Designing a minibinder against DNA N-6-adenine-methyltransferase

The target was DNA N-6-adenine-methyltransferase: MFSSANQAWCTRWTTFNSIQEQLGREYNLDPCCLEETAKCDNFLTPKQDMFTIKNPLQRFEKETEIQMFVNPEYGRNQRKFVEHVADWCEYDNVIADVLIPARTDTALFHDVILPRATGVYFIKGRITFGSNEYWEMLWEKEYLDNGKKNSLYQKHGKMSAAPFPSMIVSFGGDSDFEYGTLKLDKESYD

The starting minibinder was: KKPRLTLEQSIKKWIEAFSVVGEQGFAEESIKNLEKQLEDYRELRKELGDKTSDEEILKKLRKKRR

Co-folded model of the target and the binder:
Amino acid sequence: MFSSANQAWCTRWTTFNSIQEQLGREYNLDPCCLEETAKCDNFLTPKQDMFTIKNPLQRFEKETEIQMFVNPEYGRNQRKFVEHVADWCEYDNVIADVLIPARTDTALFHDVILPRATGVYFIKGRITFGSNEYWEMLWEKEYLDNGKKNSLYQKHGKMSAAPFPSMIVSFGGDSDFEYGTLKLDKESYD
Amino acid sequence: KKPRLTLEQSIKKWIEAFSVVGEQGFAEESIKNLEKQLEDYRELRKELGDKTSDEEILKKLRKKRR
Repeated sequence: MFSSANQAWCTRWTTFNSIQEQLGREYNLDPCCLEETAKCDNFLTPKQDMFTIKNPLQRFEKETEIQMFVNPEYGRNQRKFVEHVADWCEYDNVIADVLIPARTDTALFHDVILPRATGVYFIKGRITFGSNEYWEMLWEKEYLDNGKKNSLYQKHGKMSAAPFPSMIVSFGGDSDFEYGTLKLDKESYD
Repeated sequence: KKPRLTLEQSIKKWIEAFSVVGEQGFAEESIKNLEKQLEDYRELRKELGDKTSDEEILKKLRKKRR
């Protein structure tokens, strides 16, 4: 299962920083992560369970606004995460940018994104997820330099760019609907 | 709170987004999917009338997608 709560599929810092800079955001909440993969000072892990929080401004009461960066879990539960984020963005001063596959043939797209999104930014090219430190510790080859099988390669396969194009889907804010493209820093593709 | 786009307006905006900036092979298939949904939306609107909510139409569109 792919998600930001998995170091192999977390958002790289170079990717996060490039998105934040190009979109002019000041992200202060990462609701879908592990402590070690969090990209924001405020964050939620599976143990903290974002679905128990009805208003993020009440949970993070020192913040006067919430700007989320969301890399939600892939698979059958992805809609649940994105729908909850969209519900939060019905509050004033709560916005989110959600990084997901650029697909229009899913229930997530038809039932949540299409009726509720306030913008989309298509990412040019296929980005690579996972922290650089994580991938330097993991295999890139089936065999280690000493000739033994790399157990991480056998468990996870060769790391590569995502098998899908990505988009950023925005929720909340005052705009009706904005769209554009993003070309990220080179390291986001390596 | 500022009103959101209607479902029809949103479908049109997504078609525009893919057409103008979305490019590559995925844009063409995405546009086709959206054009089908726009056609289905308009058919349901015609059948059900102008007072039917977008939420109700969306529920019916979900059933057709199955």

All structures and binding outcomes described here were computed by a prediction model, not measured.

Round 1 made three replacements in the binder, Arg4Trp, Trp14Met and Arg65His, and predicted affinity decreased. Trp14, in the first helix, had nestled among the target's Phe109, Ile113, Leu114, Val120, Met167 and Phe177. Methionine no longer reached Ile113 or Met167, probably underfilling this hydrophobic patch. The other replacements gave up a salt bridge to target Glu90 and packing against His110, so the blame may have been shared. The starting design remained the parent, the best so far and the basis for the next round.

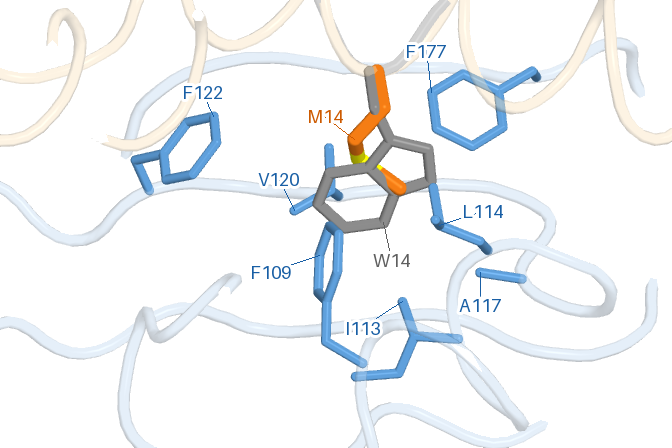
Trp14Met near target Phe109, Leu114 and Phe177, with the old side chain gray, the new one orange and target residues blue. The close-ups each come from a single predicted structure, whose polar contacts are dashed; the text goes by what most predictions agree on, which may be fewer bonds.

Round 2 tried Ala17Lys, Asn33Tyr and Leu34Tyr, which ranked far lower than the parent. Ala17 had rested against target Tyr179, while in the second helix Asn33 had hydrogen-bonded to target Thr104 and Leu34 had touched Phe109. The variant could not be placed reliably, so crowding by the larger side chains was only a plausible explanation.

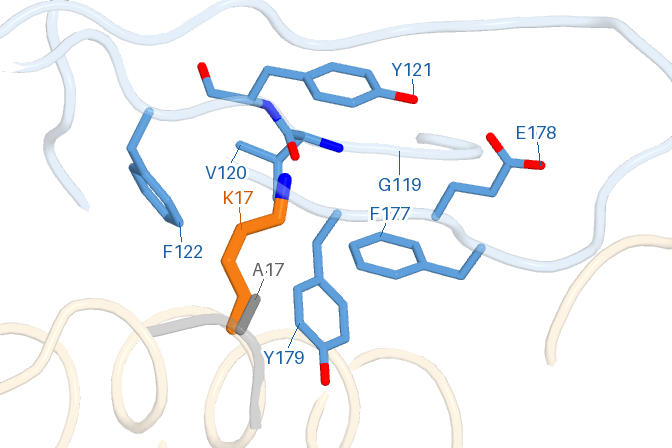
Ala17Lys, overlaid on the parent's pose, near target Val120, Phe122 and Tyr179.

With Arg4Leu, Ser10Trp and Trp14Met in round 3, computed binding went down sharply, and no trustworthy complex emerged. Ser10, in the first helix, had hydrogen-bonded to the backbone of target Leu114. A bulky ring there, combined with another loss of Trp14, may have spoiled the seating of that helix.

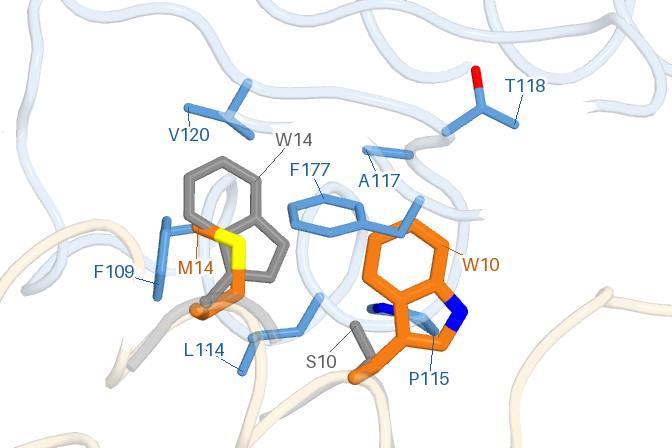
Trp14Met and Ser10Trp beside target Phe109, Leu114, Pro115 and Phe177.

Round 4 paired Ser10Gln with Val21Gln and outperformed the parent in silico. Gln10 kept the bond to target Leu114, reached the backbone of Ala117 and lay against Pro115 and Phe177. Farther along the first helix, Gln21 retained valine's packing against target Phe122, Tyr179 and Gly180 while adding a hydrogen bond to Thr181. Both amides seemed to suit spots where polar groups border a hydrophobic surface, and both were carried forward.

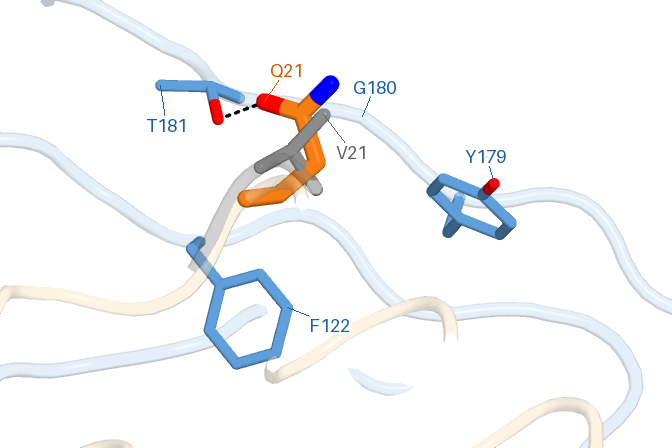
Val21Gln with target Phe122, Tyr179, Gly180 and Thr181.

The round 5 variant, Gln21Lys with Ser30Ile, was predicted to bind worse. Lys21 touched only target Phe122 and lost the bond to Thr181. In the second helix, Ile30 still met target Thr104 but had no hydroxyl to bond with it, and the binder's Asn33 lost its bond to that threonine too. These missing hydrogen bonds were a likely cause.

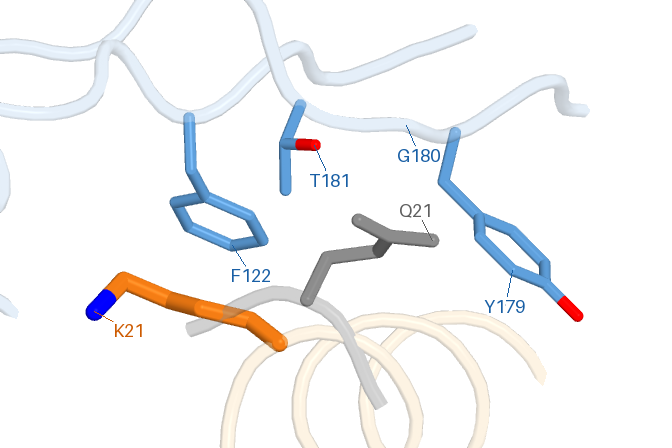
Gln21Lys near target Phe122, Tyr179 and Thr181.

Leu5Lys, Trp14Leu and Arg65Leu followed in round 6, and predicted affinity decreased steeply. In the parent, Leu5 had leaned on target Asp176 and Arg65 on His110. The new contacts were too uncertain to read, but leucine, like methionine, was probably too small to cover the patch beneath the binder's Trp14.

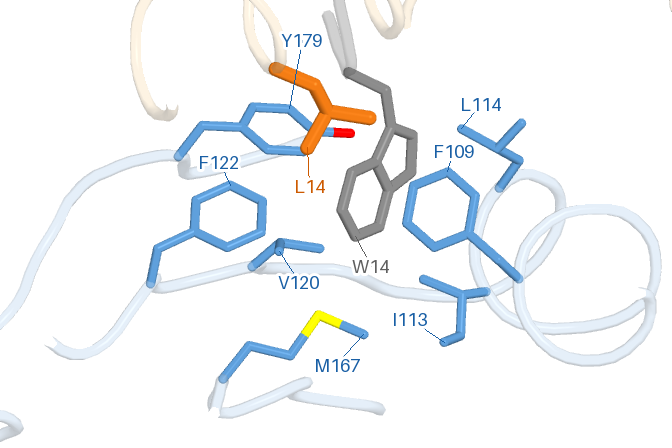
Trp14Leu among target Phe109, Ile113, Leu114, Val120 and Met167.

Round 7 introduced Gln10Asn, Val20Leu and Phe26Trp, and the design ranked higher. In the second helix, Phe26 had touched only target Pro165, whereas the broader tryptophan also reached Ala102 and Phe122. Leu20 stayed on target Tyr179, and Asn10 bonded to the target backbone at Leu114 and Pro115, though without glutamine's packing. Wider aromatic coverage was a reasonable explanation, but it was not tested alone. All three replacements entered the parent.

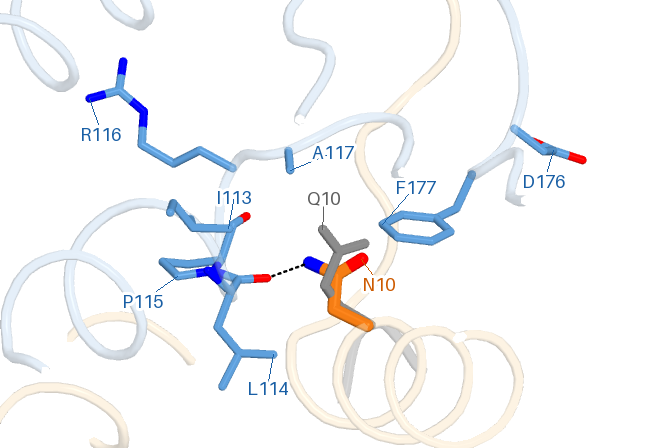
Gln10Asn alongside target Leu114, Pro115, Ala117 and Phe177.

In round 8, Ala17Val and Arg62Tyr underperformed heavily in silico, leaving no dependable binding geometry. Ala17 had been tucked against target Phe122 and Tyr179, where even valine may have been too large. Tyrosine also removed the charge that let Arg62, in the third helix, form a salt bridge with target Asp111.

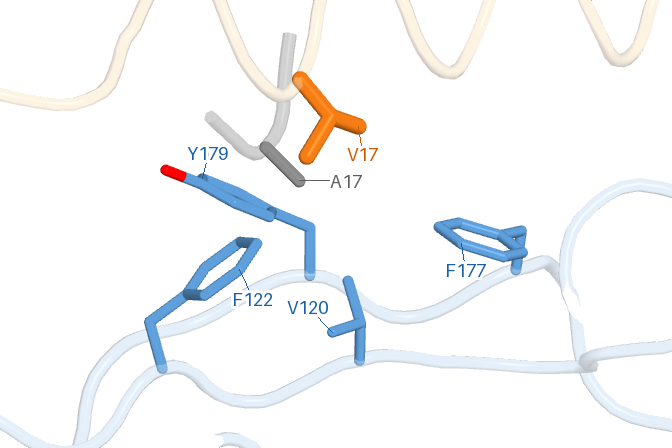
Ala17Val facing target Val120, Phe122, Phe177 and Tyr179.

Round 9 combined Arg4Asn, Leu20Met and Gln21Arg, and computed binding went down a long way. Arg21, like lysine earlier, kept target Phe122 but lost the bond to Thr181, suggesting that a long, positive side chain fitted poorly there. Met20 preserved the contact with target Tyr179. In the binder's N-terminal loop, Asn4 traded a salt bridge with target Glu90 for a hydrogen bond to Asp176, which lost its own bridge to binder Lys2.

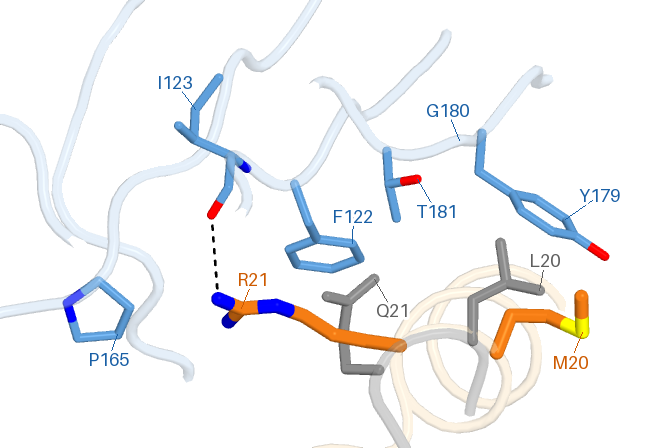
Gln21Arg and Leu20Met near target Phe122, Tyr179 and Thr181.

Lys2Pro, Arg4Ala and Gln37Glu left predicted affinity about unchanged in round 10, so the parent stayed. The loop gave up salt bridges to target Asp176 and Glu90, while Pro2 found target Asp174. In the second helix, Glu37 lay against target Leu114 instead of bonding to His110. Either those polar links were worth little or the new packing offset their loss.

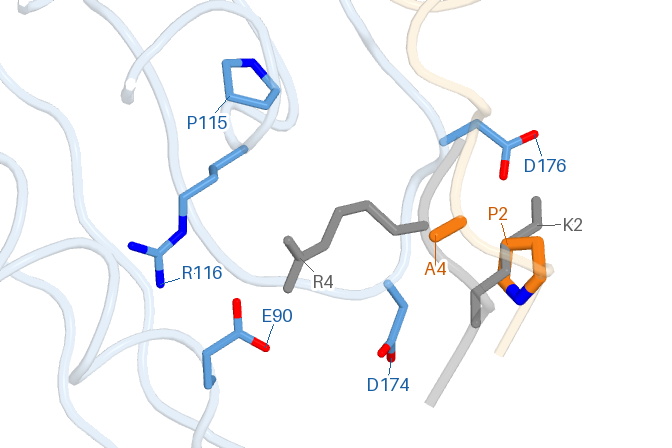
Lys2Pro and Arg4Ala with target Glu90, Arg116, Asp174 and Asp176.

Round 11 tested Leu7Phe and Lys13Ile, and the pair ranked lower. Ile13 added target Tyr179 to its contact with Phe177, but Phe7 kept only Leu114 and let go of Pro115. That target proline also lost its contacts with binder Asn10 and Leu58, hinting that a ring near the start of the first helix disturbed the surrounding fit.

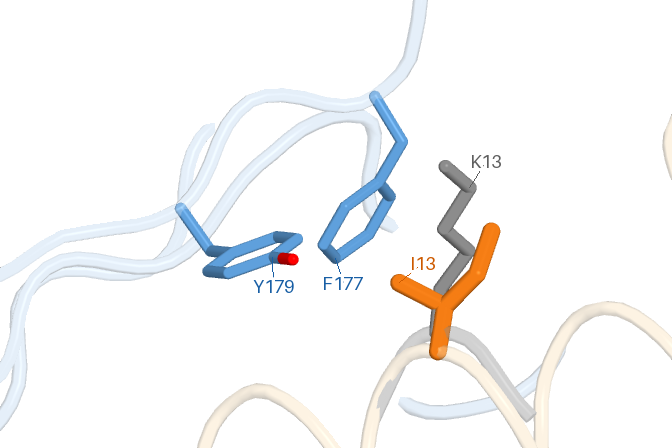
Lys13Ile beside target Phe177 and Tyr179.

Round 12 brought Lys1Arg, Pro3Asn and Asn33Ile, and computed binding went up. Pro3 had made no lasting contact, but Asn3 settled against target Arg116 and Ala117 and bonded to the latter's backbone. Arg1 reached the backbone of target Pro115. Binder Lys2 switched its salt bridge from target Asp176 to Asp92, and binder Arg4 left both Glu90 and the like-charged Arg116. Since Ile33 only grazed the target, the rearranged loop was the likelier source of the gain. This became the parent.

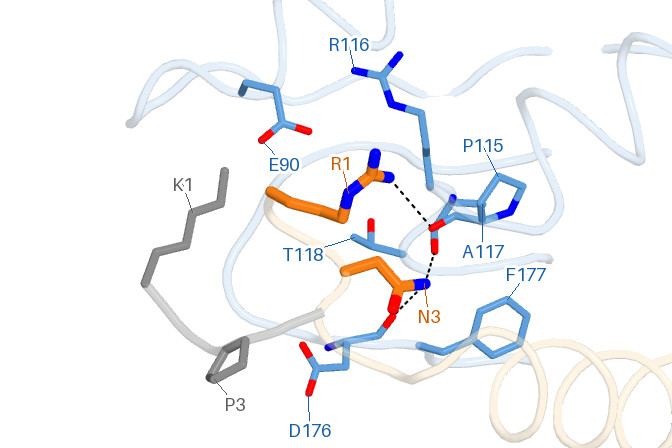
Lys1Arg and Pro3Asn near target Glu90, Pro115, Arg116 and Ala117, with the old binder overlaid on the new pose.

Carrying Arg4Lys, Asn10Ala and Leu20Trp, the round 13 design was predicted to bind much worse. The contacts did not explain so large a drop. Positions 4 and 10 merely brushed the target both before and after, and Trp20 rested on target Tyr179 as leucine had.

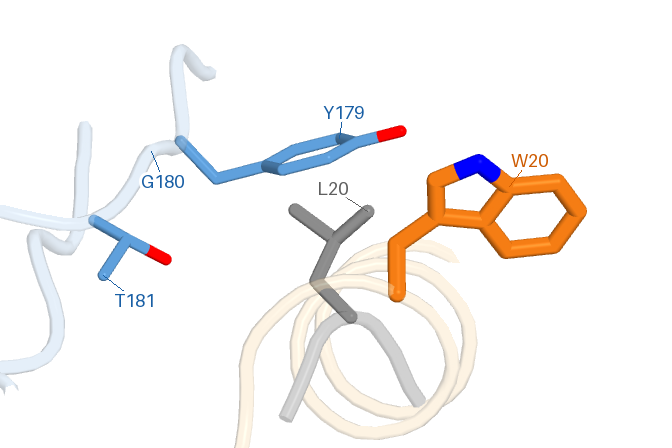
Leu20Trp next to target Tyr179, Gly180 and Thr181.

Round 14 made the replacements Phe18Glu, Leu34Phe and Gln37Ala, which ranked far lower and gave no credible arrangement of the complex. Phe18, in the first helix, had covered target Thr104 and Phe122, where burying a carboxylate would probably be costly. Position 34, which had faced target Phe109, again received a bulkier ring, and Ala37 could not supply glutamine's hydrogen bond to target His110.

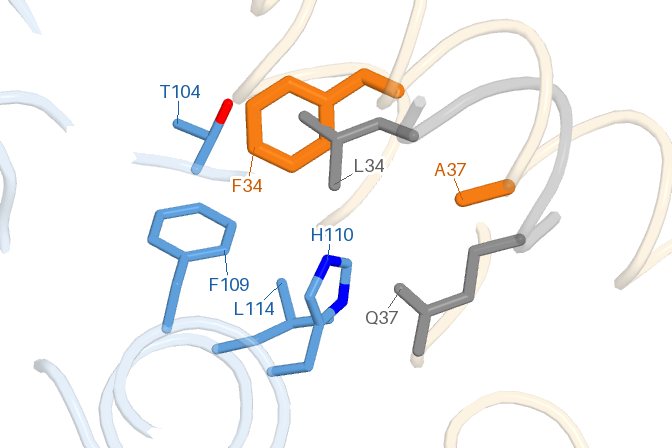
Leu34Phe and Gln37Ala near target Thr104, Phe109, His110 and Leu114.

In round 15, Leu20Ser, Ile33Leu and Gln37His performed about as well as the parent in silico and were not kept. Even the small Ser20 still touched target Tyr179. Leu33 met target Asp105, and His37 packed against target His110 in place of the hydrogen bond. These positions appeared fairly tolerant.

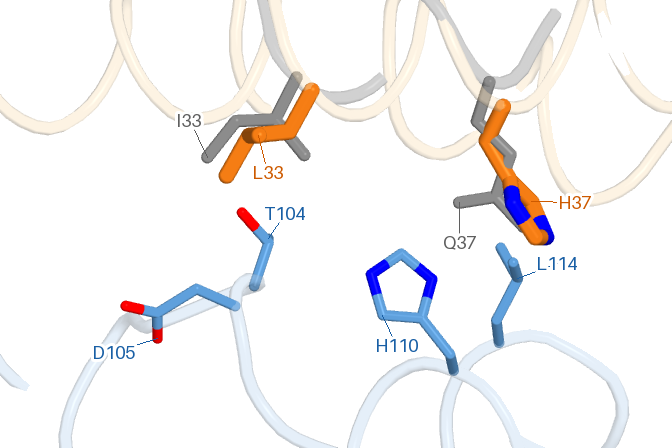
Ile33Leu and Gln37His with target Thr104, Asp105 and His110.

Arg4Trp, Asn10Arg and Gln37Thr ranked roughly level with the parent in round 16 and were also set aside. Arg10 bonded to the target backbone at Pro115 and Ala117, but binder Asn3 lost its own bond to Ala117, so gains and losses may have cancelled. Trp4 only skimmed target Asp176, and Thr37 gave up the bond to target His110.

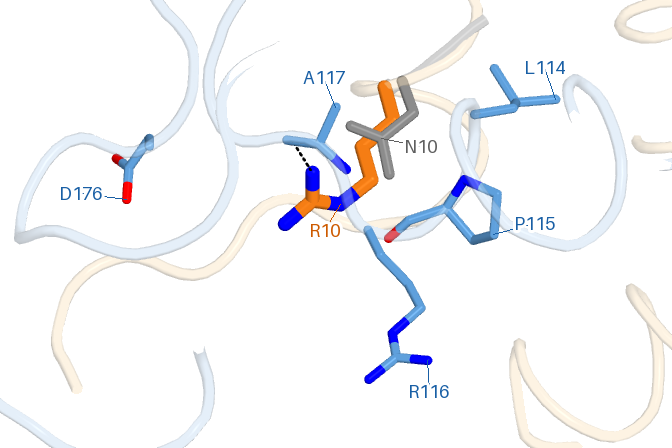
Asn10Arg alongside target Leu114, Pro115, Arg116 and Ala117.

Round 17 tried Asn3Asp, Leu7Phe and Arg65Thr, and predicted affinity decreased greatly. Asp3 came away from target Arg116 and Ala117, perhaps because a carboxylate cannot donate a hydrogen bond as an amide can. Phe7 scarcely reached target Leu114. In the third helix, Thr65 lost arginine's packing against target His110 and its salt bridge to Asp111. Any of these losses could have mattered.

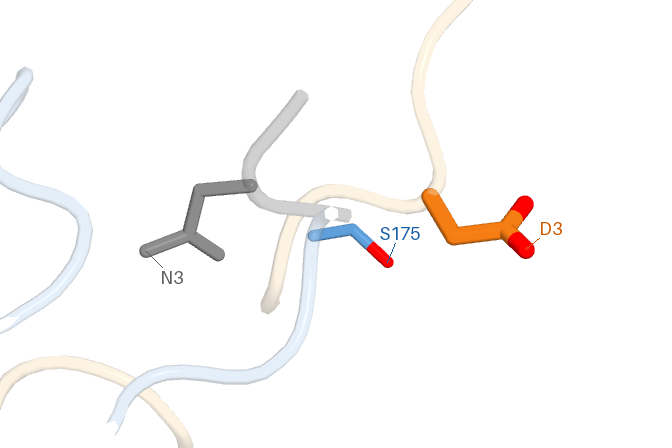
Asn3Asp near target Ser175, with the old binder overlaid on the new pose.

The best design came from round 12 and ranked far higher than the start in the predictions. It carried Lys1Arg, Pro3Asn, Ser10Asn, Val20Leu, Val21Gln, Phe26Trp and Asn33Ile, and its interface was modelled with confidence: RKNRLTLEQNIKKWIEAFSLQGEQGWAEESIKILEKQLEDYRELRKELGDKTSDEEILKKLRKKRR

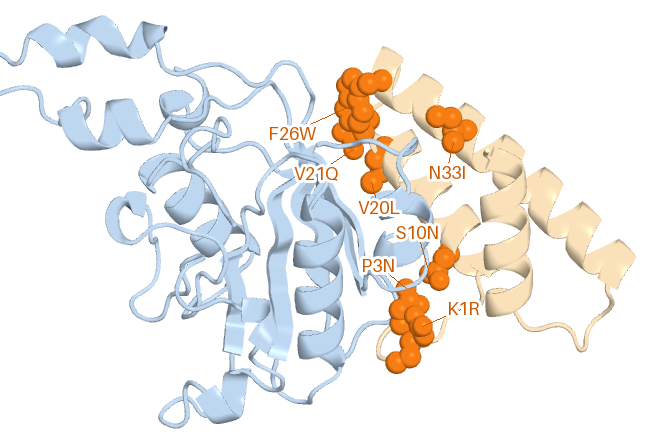
The final complex, with the target pale blue, the binder pale orange and side chains that differ from the start as orange spheres.

Because replacements always came in groups, the lessons for single positions are inferences. The predictions favored a hydrophobic center, with binder Trp14 on the target patch around Phe109, Leu114 and Phe177, a small Ala17 against Phe122 and Tyr179, and aromatic Phe18 and Trp26 beside Phe122. Leucines at binder positions 7 and 34 flanked this center. Smaller residues at 14, larger ones at 17, a charge at 18 and rings at 7 or 34 appeared only in designs that ranked lower.

Around the edge, the predictions favored hydrogen bonds from binder Asn3 to the target's Ala117 backbone, from Gln21 to Thr181 and from Ser30 to Thr104, along with a polar side chain at 10 and arginines at 62 and 65 facing target Asp111. Binder positions 4 and 37 seemed to accept considerable variety. The edge choices to avoid, as modelled, were alanine or tryptophan at 10, aspartate at 3, and lysine or arginine at 21.